# Reshaping a minibinder against a Rho-binding antiterminator

The starting design is a helical minibinder of 85 residues, and it has no well-defined way of sitting on its target, a Rho-binding antiterminator from Pseudoalteromonas. Every structure and outcome here is a model's prediction, untested by experiment.

Target: MTYLPIKCGDYDQLELYCMRANKVTITLDTQTLVGVAKTLENIKGEGEFLVLQEPTNKIIKIRLDKIKTISLA

Starting binder: SRGFEKIKEVVKRVPKRMIRRLREKGESEELIRRLEELLRNIDYMSKEEIIEMFEEIIRIVDDDEESREAKRFIAILIEYLRELN

Structure prediction before any mutation:
Amino acid sequence: MTYLPIKCGDYDQLELYCMRANKVTITLDTQTLVGVAKTLENIKGEGEFLVLQEPTNKIIKIRLDKIKTISLA
Amino acid sequence: SRGFEKIKEVVKRVPKRMIRRLREKGESEELIRRLEELLRNIDYMSKEEIIEMFEEIIRIVDDDEESREAKRFIAILIEYLRELN
């Protein structure tokens, strides 16, 4: 898998973060984001995204292939 | 909150992923058919009916390493469904 370094079952773990409304720390190539996992979204022509709500209530959509790591905050 | 609507979206995504994987491997037409029936009917099913169908899926899915993780996730979904009111 070239866009997530996480093993088989990665989508299930992401689903659980969203179902449990966990606050997560996400590392990307250039930055670290913290927020509440809200849902997964498939945007046709653009890919699959994690919808994250930052502490400011701003909604950010992160393409799954950009995520280097994700863990409980 | 709207917990049932949130979990219903997750409940739909699981069979979709399973069907994709099974078709790519050329495996089990019977399991694919059951998953497709779930997807066609899920908006009309009670949570109890969804639970029963997920329990049946767990019973018929093989016990290899990849399937074991999927079964574990489905079992978690069943528990979430049972706790909703």

Each step mutates the current lead, the best design so far, and is compared with it.

## Step 1: P to A at position 15, Y to F at position 80

P15 lies in the binder's first helix and Y80 in its fourth. Without a settled pose, neither has contacts to describe.

Predicted affinity rises sharply, and both mutations are carried forward. F80 rests against the target's M19 and R20, while A15 makes no lasting contact. Removing a proline may steady the first helix, and dropping a hydroxyl may suit the greasy methionine, but the two effects cannot be separated here.

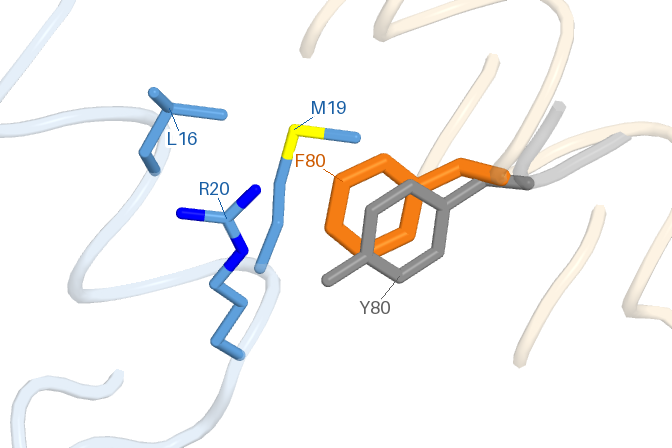
Y to F at position 80 near the target's L16, M19 and R20, with the old side chain gray, the new one orange and target residues blue. Throughout, dashed lines are the polar contacts of just the one model drawn; the description keeps to bonds found in a majority of the models.

## Step 2: R to H at position 17, F to I at position 73

The binder's R17 leans on the target's Y11 and forms salt bridges with E15 and E48. F73, in the fourth helix, covers the target's D12 and L16.

Predicted binding is far weaker, and the pair is dropped. The binder no longer finds a reliable pose. It has given up salt bridges and a broad aromatic ring at once, and either loss could be responsible.

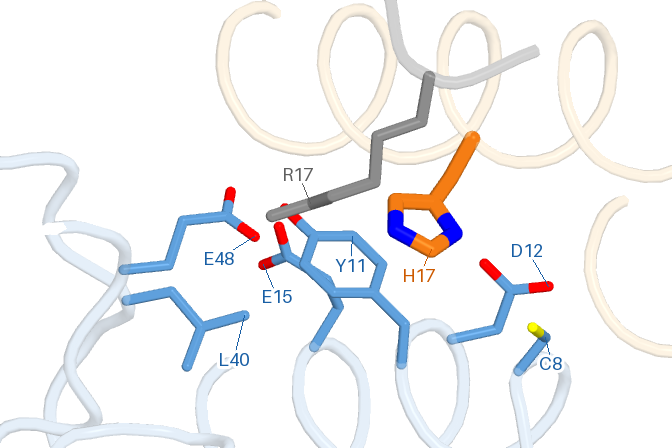
R to H at position 17 among the target's C8, Y11, D12, E15, L40 and E48.

## Step 3: R to K at position 13

R13, in the binder's first helix, pairs with the target's E15, lies against L40 and hydrogen bonds to the L40 backbone.

This conservative swap is predicted to diminish binding greatly, so the lead stands. The pose becomes uncertain even though the positive charge remains. Lysine's single amine is probably less able than arginine's branched tip to serve two partners.

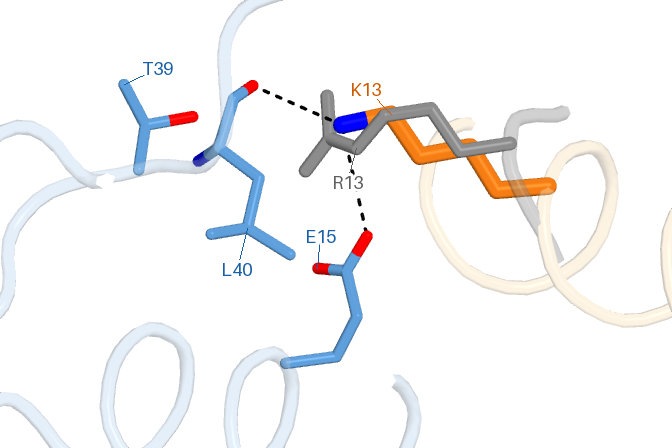
R to K at position 13 beside the target's E15, T39 and L40.

## Step 4: M to Y at position 18

The binder's M18, also in the first helix, has no consistent contact with the target.

Predicted affinity rises, and Y18 joins the lead. The tyrosine makes no consistent contact either, so the interface offers no direct explanation.

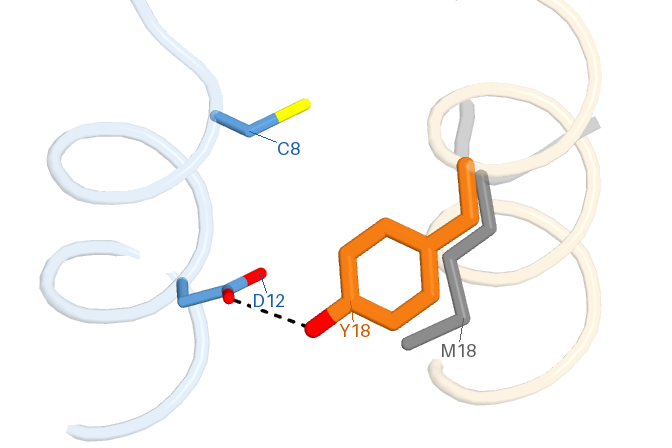
M to Y at position 18 near the target's C8 and D12.

## Step 5: L to I at position 77

L77 extends from the binder's fourth helix to meet the target's M19.

Predicted binding is weaker, and leucine stays. I77 loses touch with M19, although the binder's K6 gains a hydrogen bond to the backbone of the target's C18. Isoleucine is just as hydrophobic but branches closer to the backbone, which suggests that shape matters in reaching the methionine.

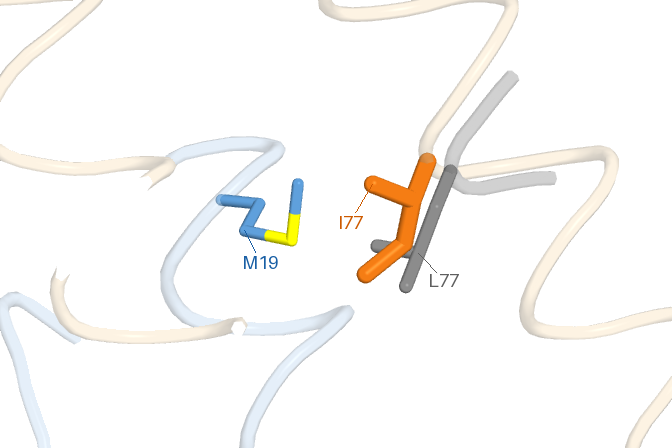
L to I at position 77 beside the target's M19.

## Step 6: V to I at position 10, F to Y at position 73

The binder's V10, in the first helix, sits against the target's E15 and M19. F73 lies across the target's D12, E15 and L16.

Predicted affinity falls steeply, and neither mutation is kept. No dependable pose remains. Both mutations add bulk near the target's E15, so crowding is plausible, though this pair cannot show which matters more.

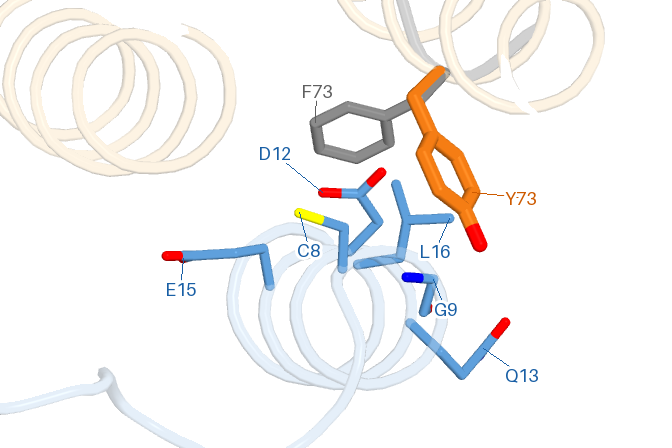
F to Y at position 73, overlaid on the earlier design's pose, with the target's C8, G9, D12, Q13, E15 and L16.

## Step 7: F to L at position 73, F to M at position 80

Both phenylalanines belong to the binder's fourth helix. F73 touches the target's D12, E15 and L16, and F80 touches M19.

Together the mutations are predicted to diminish binding severely, and the lead is unchanged. The binder's placement is again unresolved. The replacements are still hydrophobic, so the flat, rigid surface of one or both rings may be what is missing.

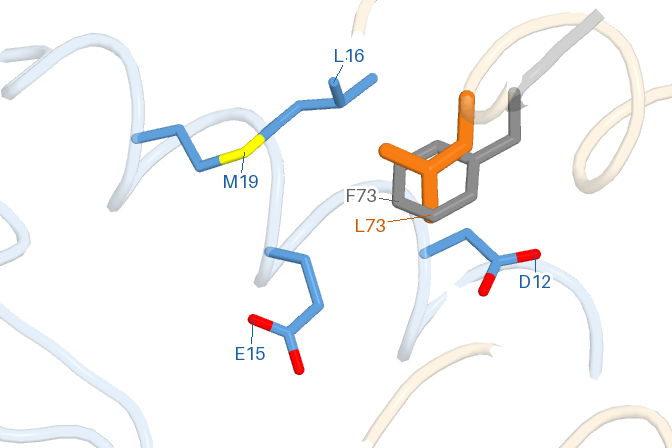
F to L at position 73 near the target's D12, E15, L16 and M19.

## Step 8: F to Y at position 73

This time the only change is a hydroxyl on the binder's F73, the ring that spans the target's D12, E15 and L16.

Predicted binding is weaker, so phenylalanine remains. Y73 still touches D12 and L16 and hydrogen bonds to the D12 backbone, but leaves E15. The binder's R17 also gains a salt bridge with the target's D12. These polar gains apparently do not make up for the altered fit. The setback is milder than in step 6, suggesting that isoleucine at position 10 carries its own cost there.

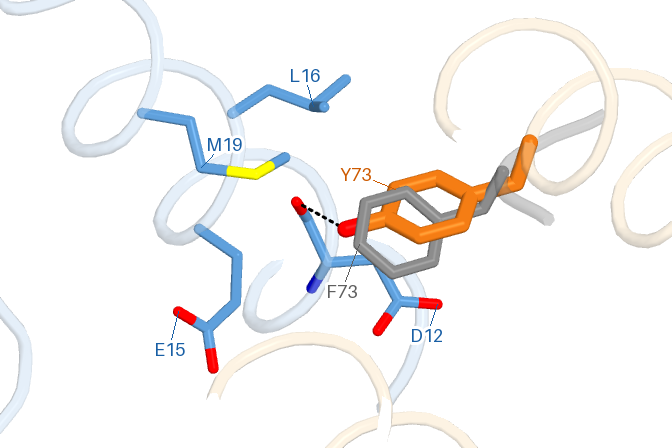
F to Y at position 73 with the target's D12, E15, L16 and M19.

## Step 9: R to H at position 13, L to R at position 77

The binder's R13 forms a salt bridge with the target's E15 and rests on L40, while L77 contacts the target's M19.

Predicted affinity falls a long way, and both mutations are discarded. The model cannot place this variant with confidence. Histidine may be a poor partner for E15, and arginine brings a charge to a hydrophobic contact. Either could be enough.

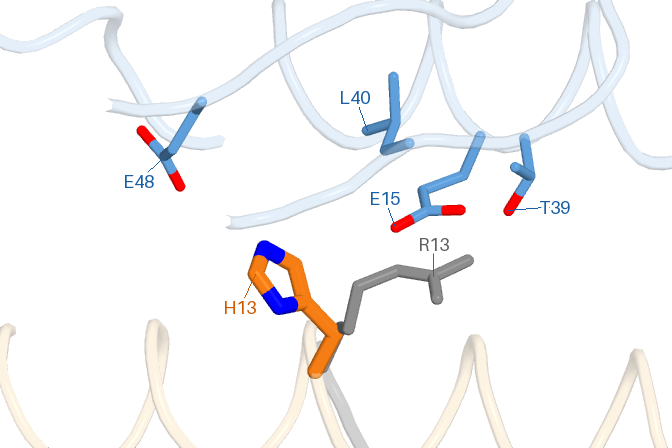
R to H at position 13, overlaid on the earlier design's pose, near the target's E15, T39, L40 and E48.

## Step 10: I to M at position 76, F to Y at position 80

On the binder's fourth helix, I76 meets the target's L16 and F80 meets its M19.

Predicted binding is much weaker, and the lead holds. Yet M76 and Y80 keep the same partners, and the binder's Y18 even picks up the target's C8, so the contacts do not account for the drop. A more flexible chain or a more polar ring may suit this hydrophobic patch less well.

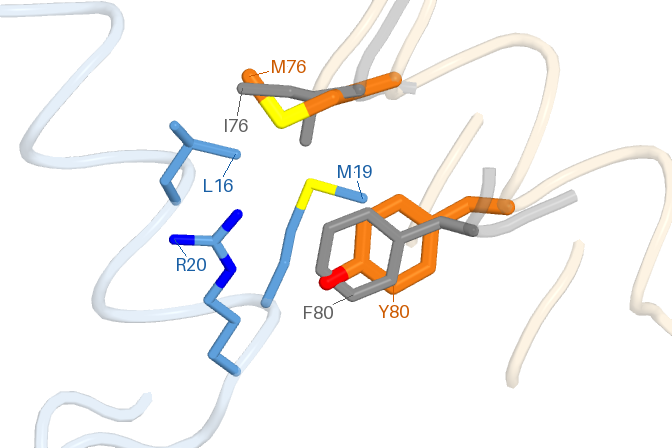
I to M at position 76 and F to Y at position 80 by the target's L16, M19 and R20.

## Step 11: R to E at position 2, R to H at position 17

R2, at the start of the binder's first helix, has no regular target partner. R17 lies on the target's Y11 and forms a salt bridge with E15.

The pair is predicted to boost binding and enters the lead. E2 makes no steady contact, but H17 nestles among the target's P5, I6, C8 and Y11, hydrogen bonding to the I6 backbone and to E48. The binder's V14 now touches the target's Y11 and E15, and Y18 touches C8.

A compact ring with polar nitrogens seems well suited to this spot, though E2 may also help by offsetting positive charge within the binder. The same histidine appears in step 2, where the loss may instead reflect the change at position 73 or the absence of Y18.

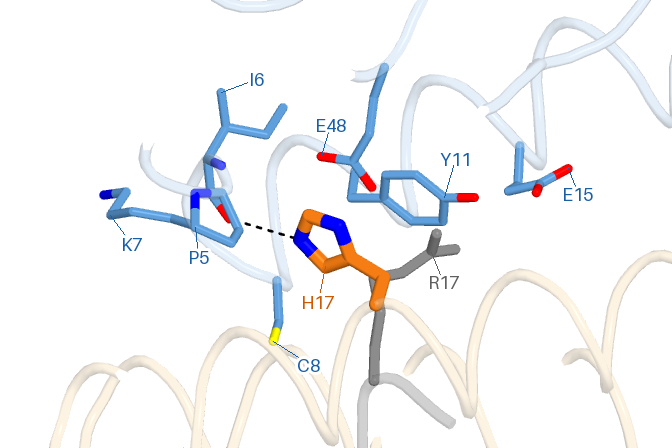
R to H at position 17 with the target's P5, I6, K7, C8, Y11, E15 and E48.

## Step 12: E to L at position 66, I to L at position 74

In the binder's fourth helix, E66 only grazes the target's C8, and I74 has no stable target contact.

Predicted affinity falls, and the pair is set aside. Neither leucine engages the target. The binder's F80 gains the target's R20, and E69 hydrogen bonds to the target's G9 backbone but comes close to the like-charged D12. Meanwhile the binder's V14 loses Y11, and H17 loses P5 and its bond to the I6 backbone. A shift in the pose appears to favor the fourth helix at the expense of the first.

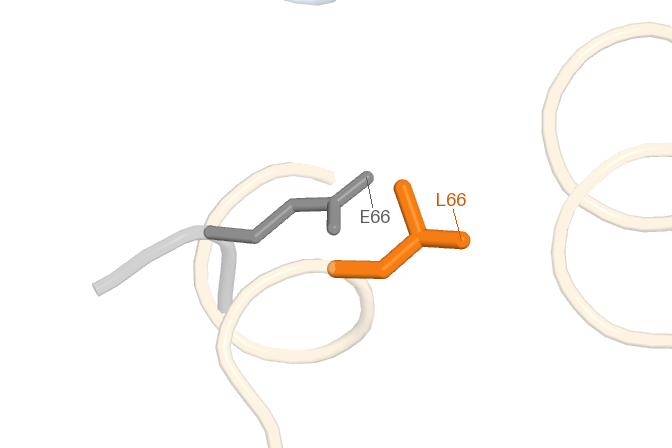
E to L at position 66, with the old binder overlaid on the new pose and no target residue near enough to draw.

## Step 13: S to G at position 28

S28 sits in the loop after the binder's first helix and makes no persistent contact with the target.

Predicted binding is stronger, and G28 is carried forward. The glycine has no target partner either, but the binder's nearby E24 now rests on the target's P5. Glycine allows backbone angles that other residues resist, which may help the end of the helix settle.

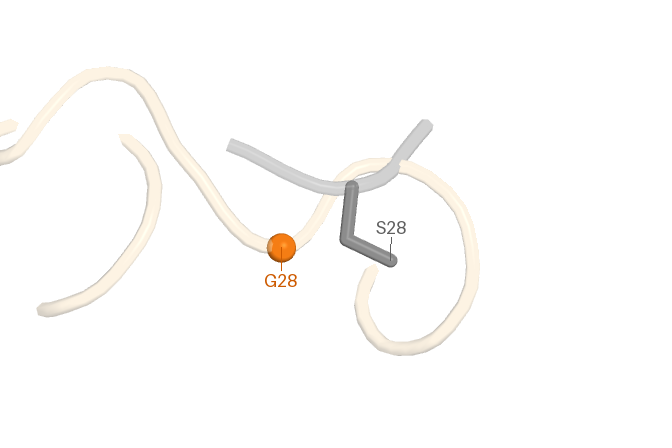
S to G at position 28, with no target residue close enough to show.

## Step 14: L to M at position 31

L31 is in the binder's second helix and does not regularly touch the target.

The mutation is predicted to diminish binding substantially, so leucine is retained. M31 also stays off the target, yet the interface changes. The binder's F73 and F80 gain the target's E15 and R20, respectively, while V10 loses E15 and H17 loses P5 and its I6 backbone bond. Altered packing inside the binder may be changing how its helices meet the target.

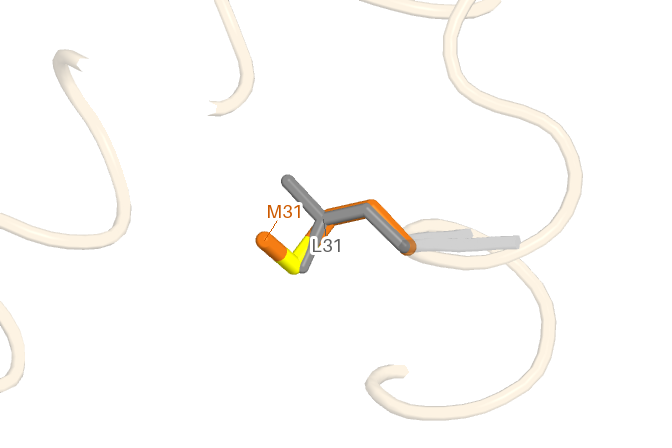
L to M at position 31, with the old binder overlaid on the new pose and no target residue within drawing range.

## Step 15: H to I at position 17, Y to H at position 18

The binder's H17 touches the target's P5, I6, C8, Y11 and E48, with hydrogen bonds to E48 and the I6 backbone. Its neighbor Y18 now lies on the target's C8 and D12 and hydrogen bonds to D12.

Predicted affinity falls, and the lead keeps both residues. H18 preserves the C8 contact and the D12 bond, but I17 touches only the target's L4 and Y11, and its side chain cannot hydrogen bond. Nearby contacts reshuffle, and the binder's R20 loses a salt bridge with the target's E48. Position 17 looks the likelier cause, although it is not tested alone.

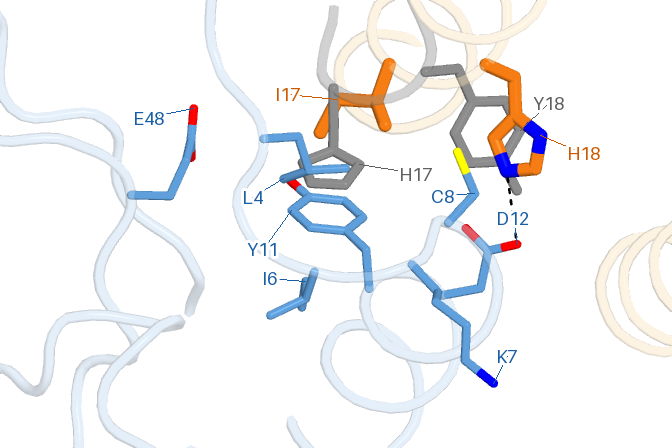
H to I at position 17 and Y to H at position 18 among the target's L4, I6, K7, C8, Y11, D12 and E48.

## Step 16: R to N at position 13, R to W at position 20

Both arginines in the binder's first helix form salt bridges, R13 with the target's E15 and R20 with its E48. R13 also leans on the target's L40.

Predicted affinity rises, and this variant becomes the current lead. N13 hydrogen bonds to both E15 and the L40 backbone, while W20 spreads over the target's Y3, P5 and E48. The binder's V14 gives up the target's E15, and R21 stops packing against L4 and P5.

Asparagine's amide bridges the same two partners that arginine does going into step 3, which suggests that geometry matters more than charge at position 13. Tryptophan offers a broad face to the target's proline and tyrosine. Either mutation, or both, could supply the gain.

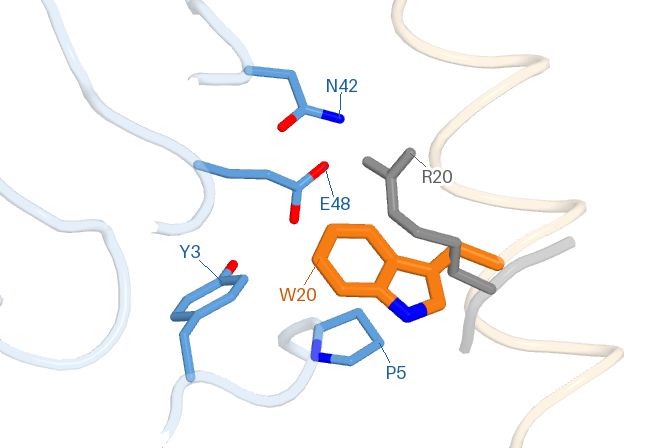
R to W at position 20 with the target's Y3, P5, N42 and E48.

## Step 17: V to N at position 10, E to L at position 69

The binder's V10 fits against the target's E15 and M19. E69, in the fourth helix, just brushes the target's G9 and D12.

Predicted binding is far weaker, and the pair is rejected. The binder loses its defined pose. A polar amide beside M19 is a reasonable suspect, but the leucine at position 69 could also contribute.

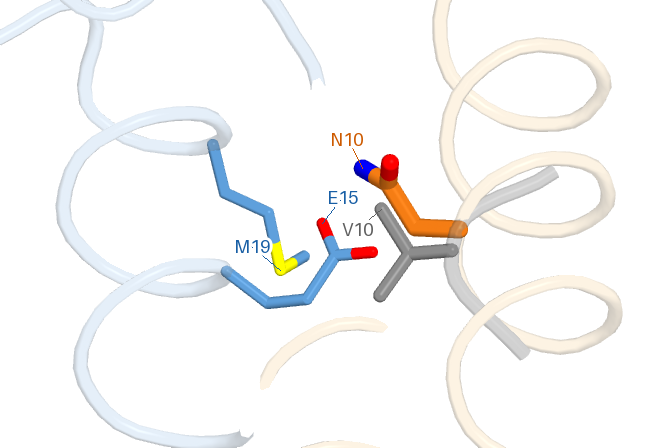
V to N at position 10, overlaid on the earlier design's pose, beside the target's E15 and M19.

## Step 18: L to D at position 77

The binder's L77 still lies against the target's M19.

Aspartate is predicted to diminish binding, and the lead is unchanged. D77 has no lasting target contact, and the binder's N13 loses its hydrogen bond to the target's E15. New contacts from the binder's R21, E66 and E69 to the target's P5, K7 and G9 do not appear to compensate. Like isoleucine, this short, charged side chain seems unable to reach M19 as leucine does.

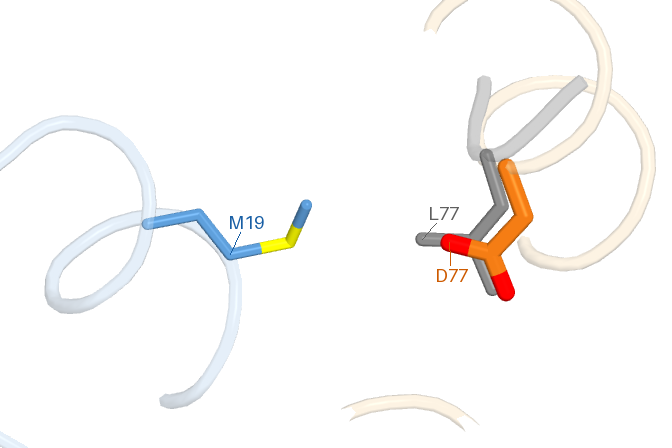
L to D at position 77 next to the target's M19.

## The final design

The best design overall comes from step 16 and combines the mutations of steps 1, 4, 11, 13 and 16. Its predicted binding is far stronger than the starting design's, and its interface is modelled with confidence.

Final binder: SEGFEKIKEVVKNVAKHYIWRLREKGEGEELIRRLEELLRNIDYMSKEEIIEMFEEIIRIVDDDEESREAKRFIAILIEFLRELN

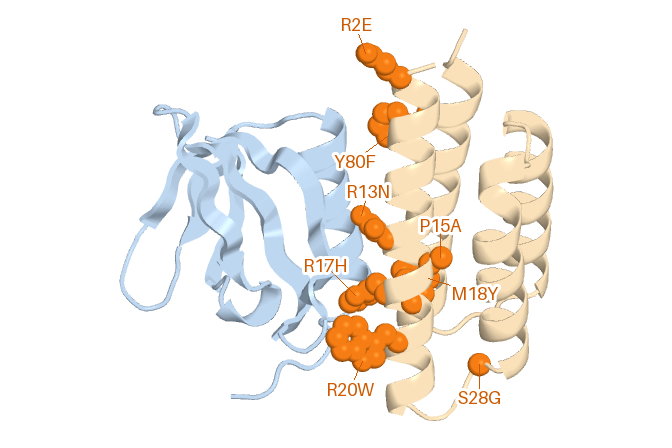
The final complex, with the target pale blue, the binder pale orange and side chains that differ from the start as orange spheres.

## What this target wants from a binder

The predictions favor two helices with different jobs. The binder's first helix combines close packing with well-placed hydrogen bonds. It uses a small hydrophobic valine at position 10 against the target's E15 and M19, and a side chain at 13, asparagine or arginine, that can link E15 to the L40 backbone. V14 covers the target's Y11, and histidine at 17 bonds to the I6 backbone and E48. Tyrosine at 18 meets the target's C8 and D12, tryptophan at 20 covers Y3 and P5, and the binder's R21 and E24 extend the contact along the target's N-terminal loop.

The binder's fourth helix supplies hydrophobic shape, with F73 and I76 on the target's L16, and L77 and F80 on its M19. Leucine at 77 and phenylalanine at 73 have the clearest support, since each is tested alone. Away from the interface, the predictions favor glycine at 28 and leucine at 31.

They argue against charge at position 77, against other side chains at 73 and, less certainly, against changes at 10, 76 and 80. Similar chemistry is no guarantee: lysine at 13, methionine at 31 and isoleucine at 77 all lower predicted affinity on their own.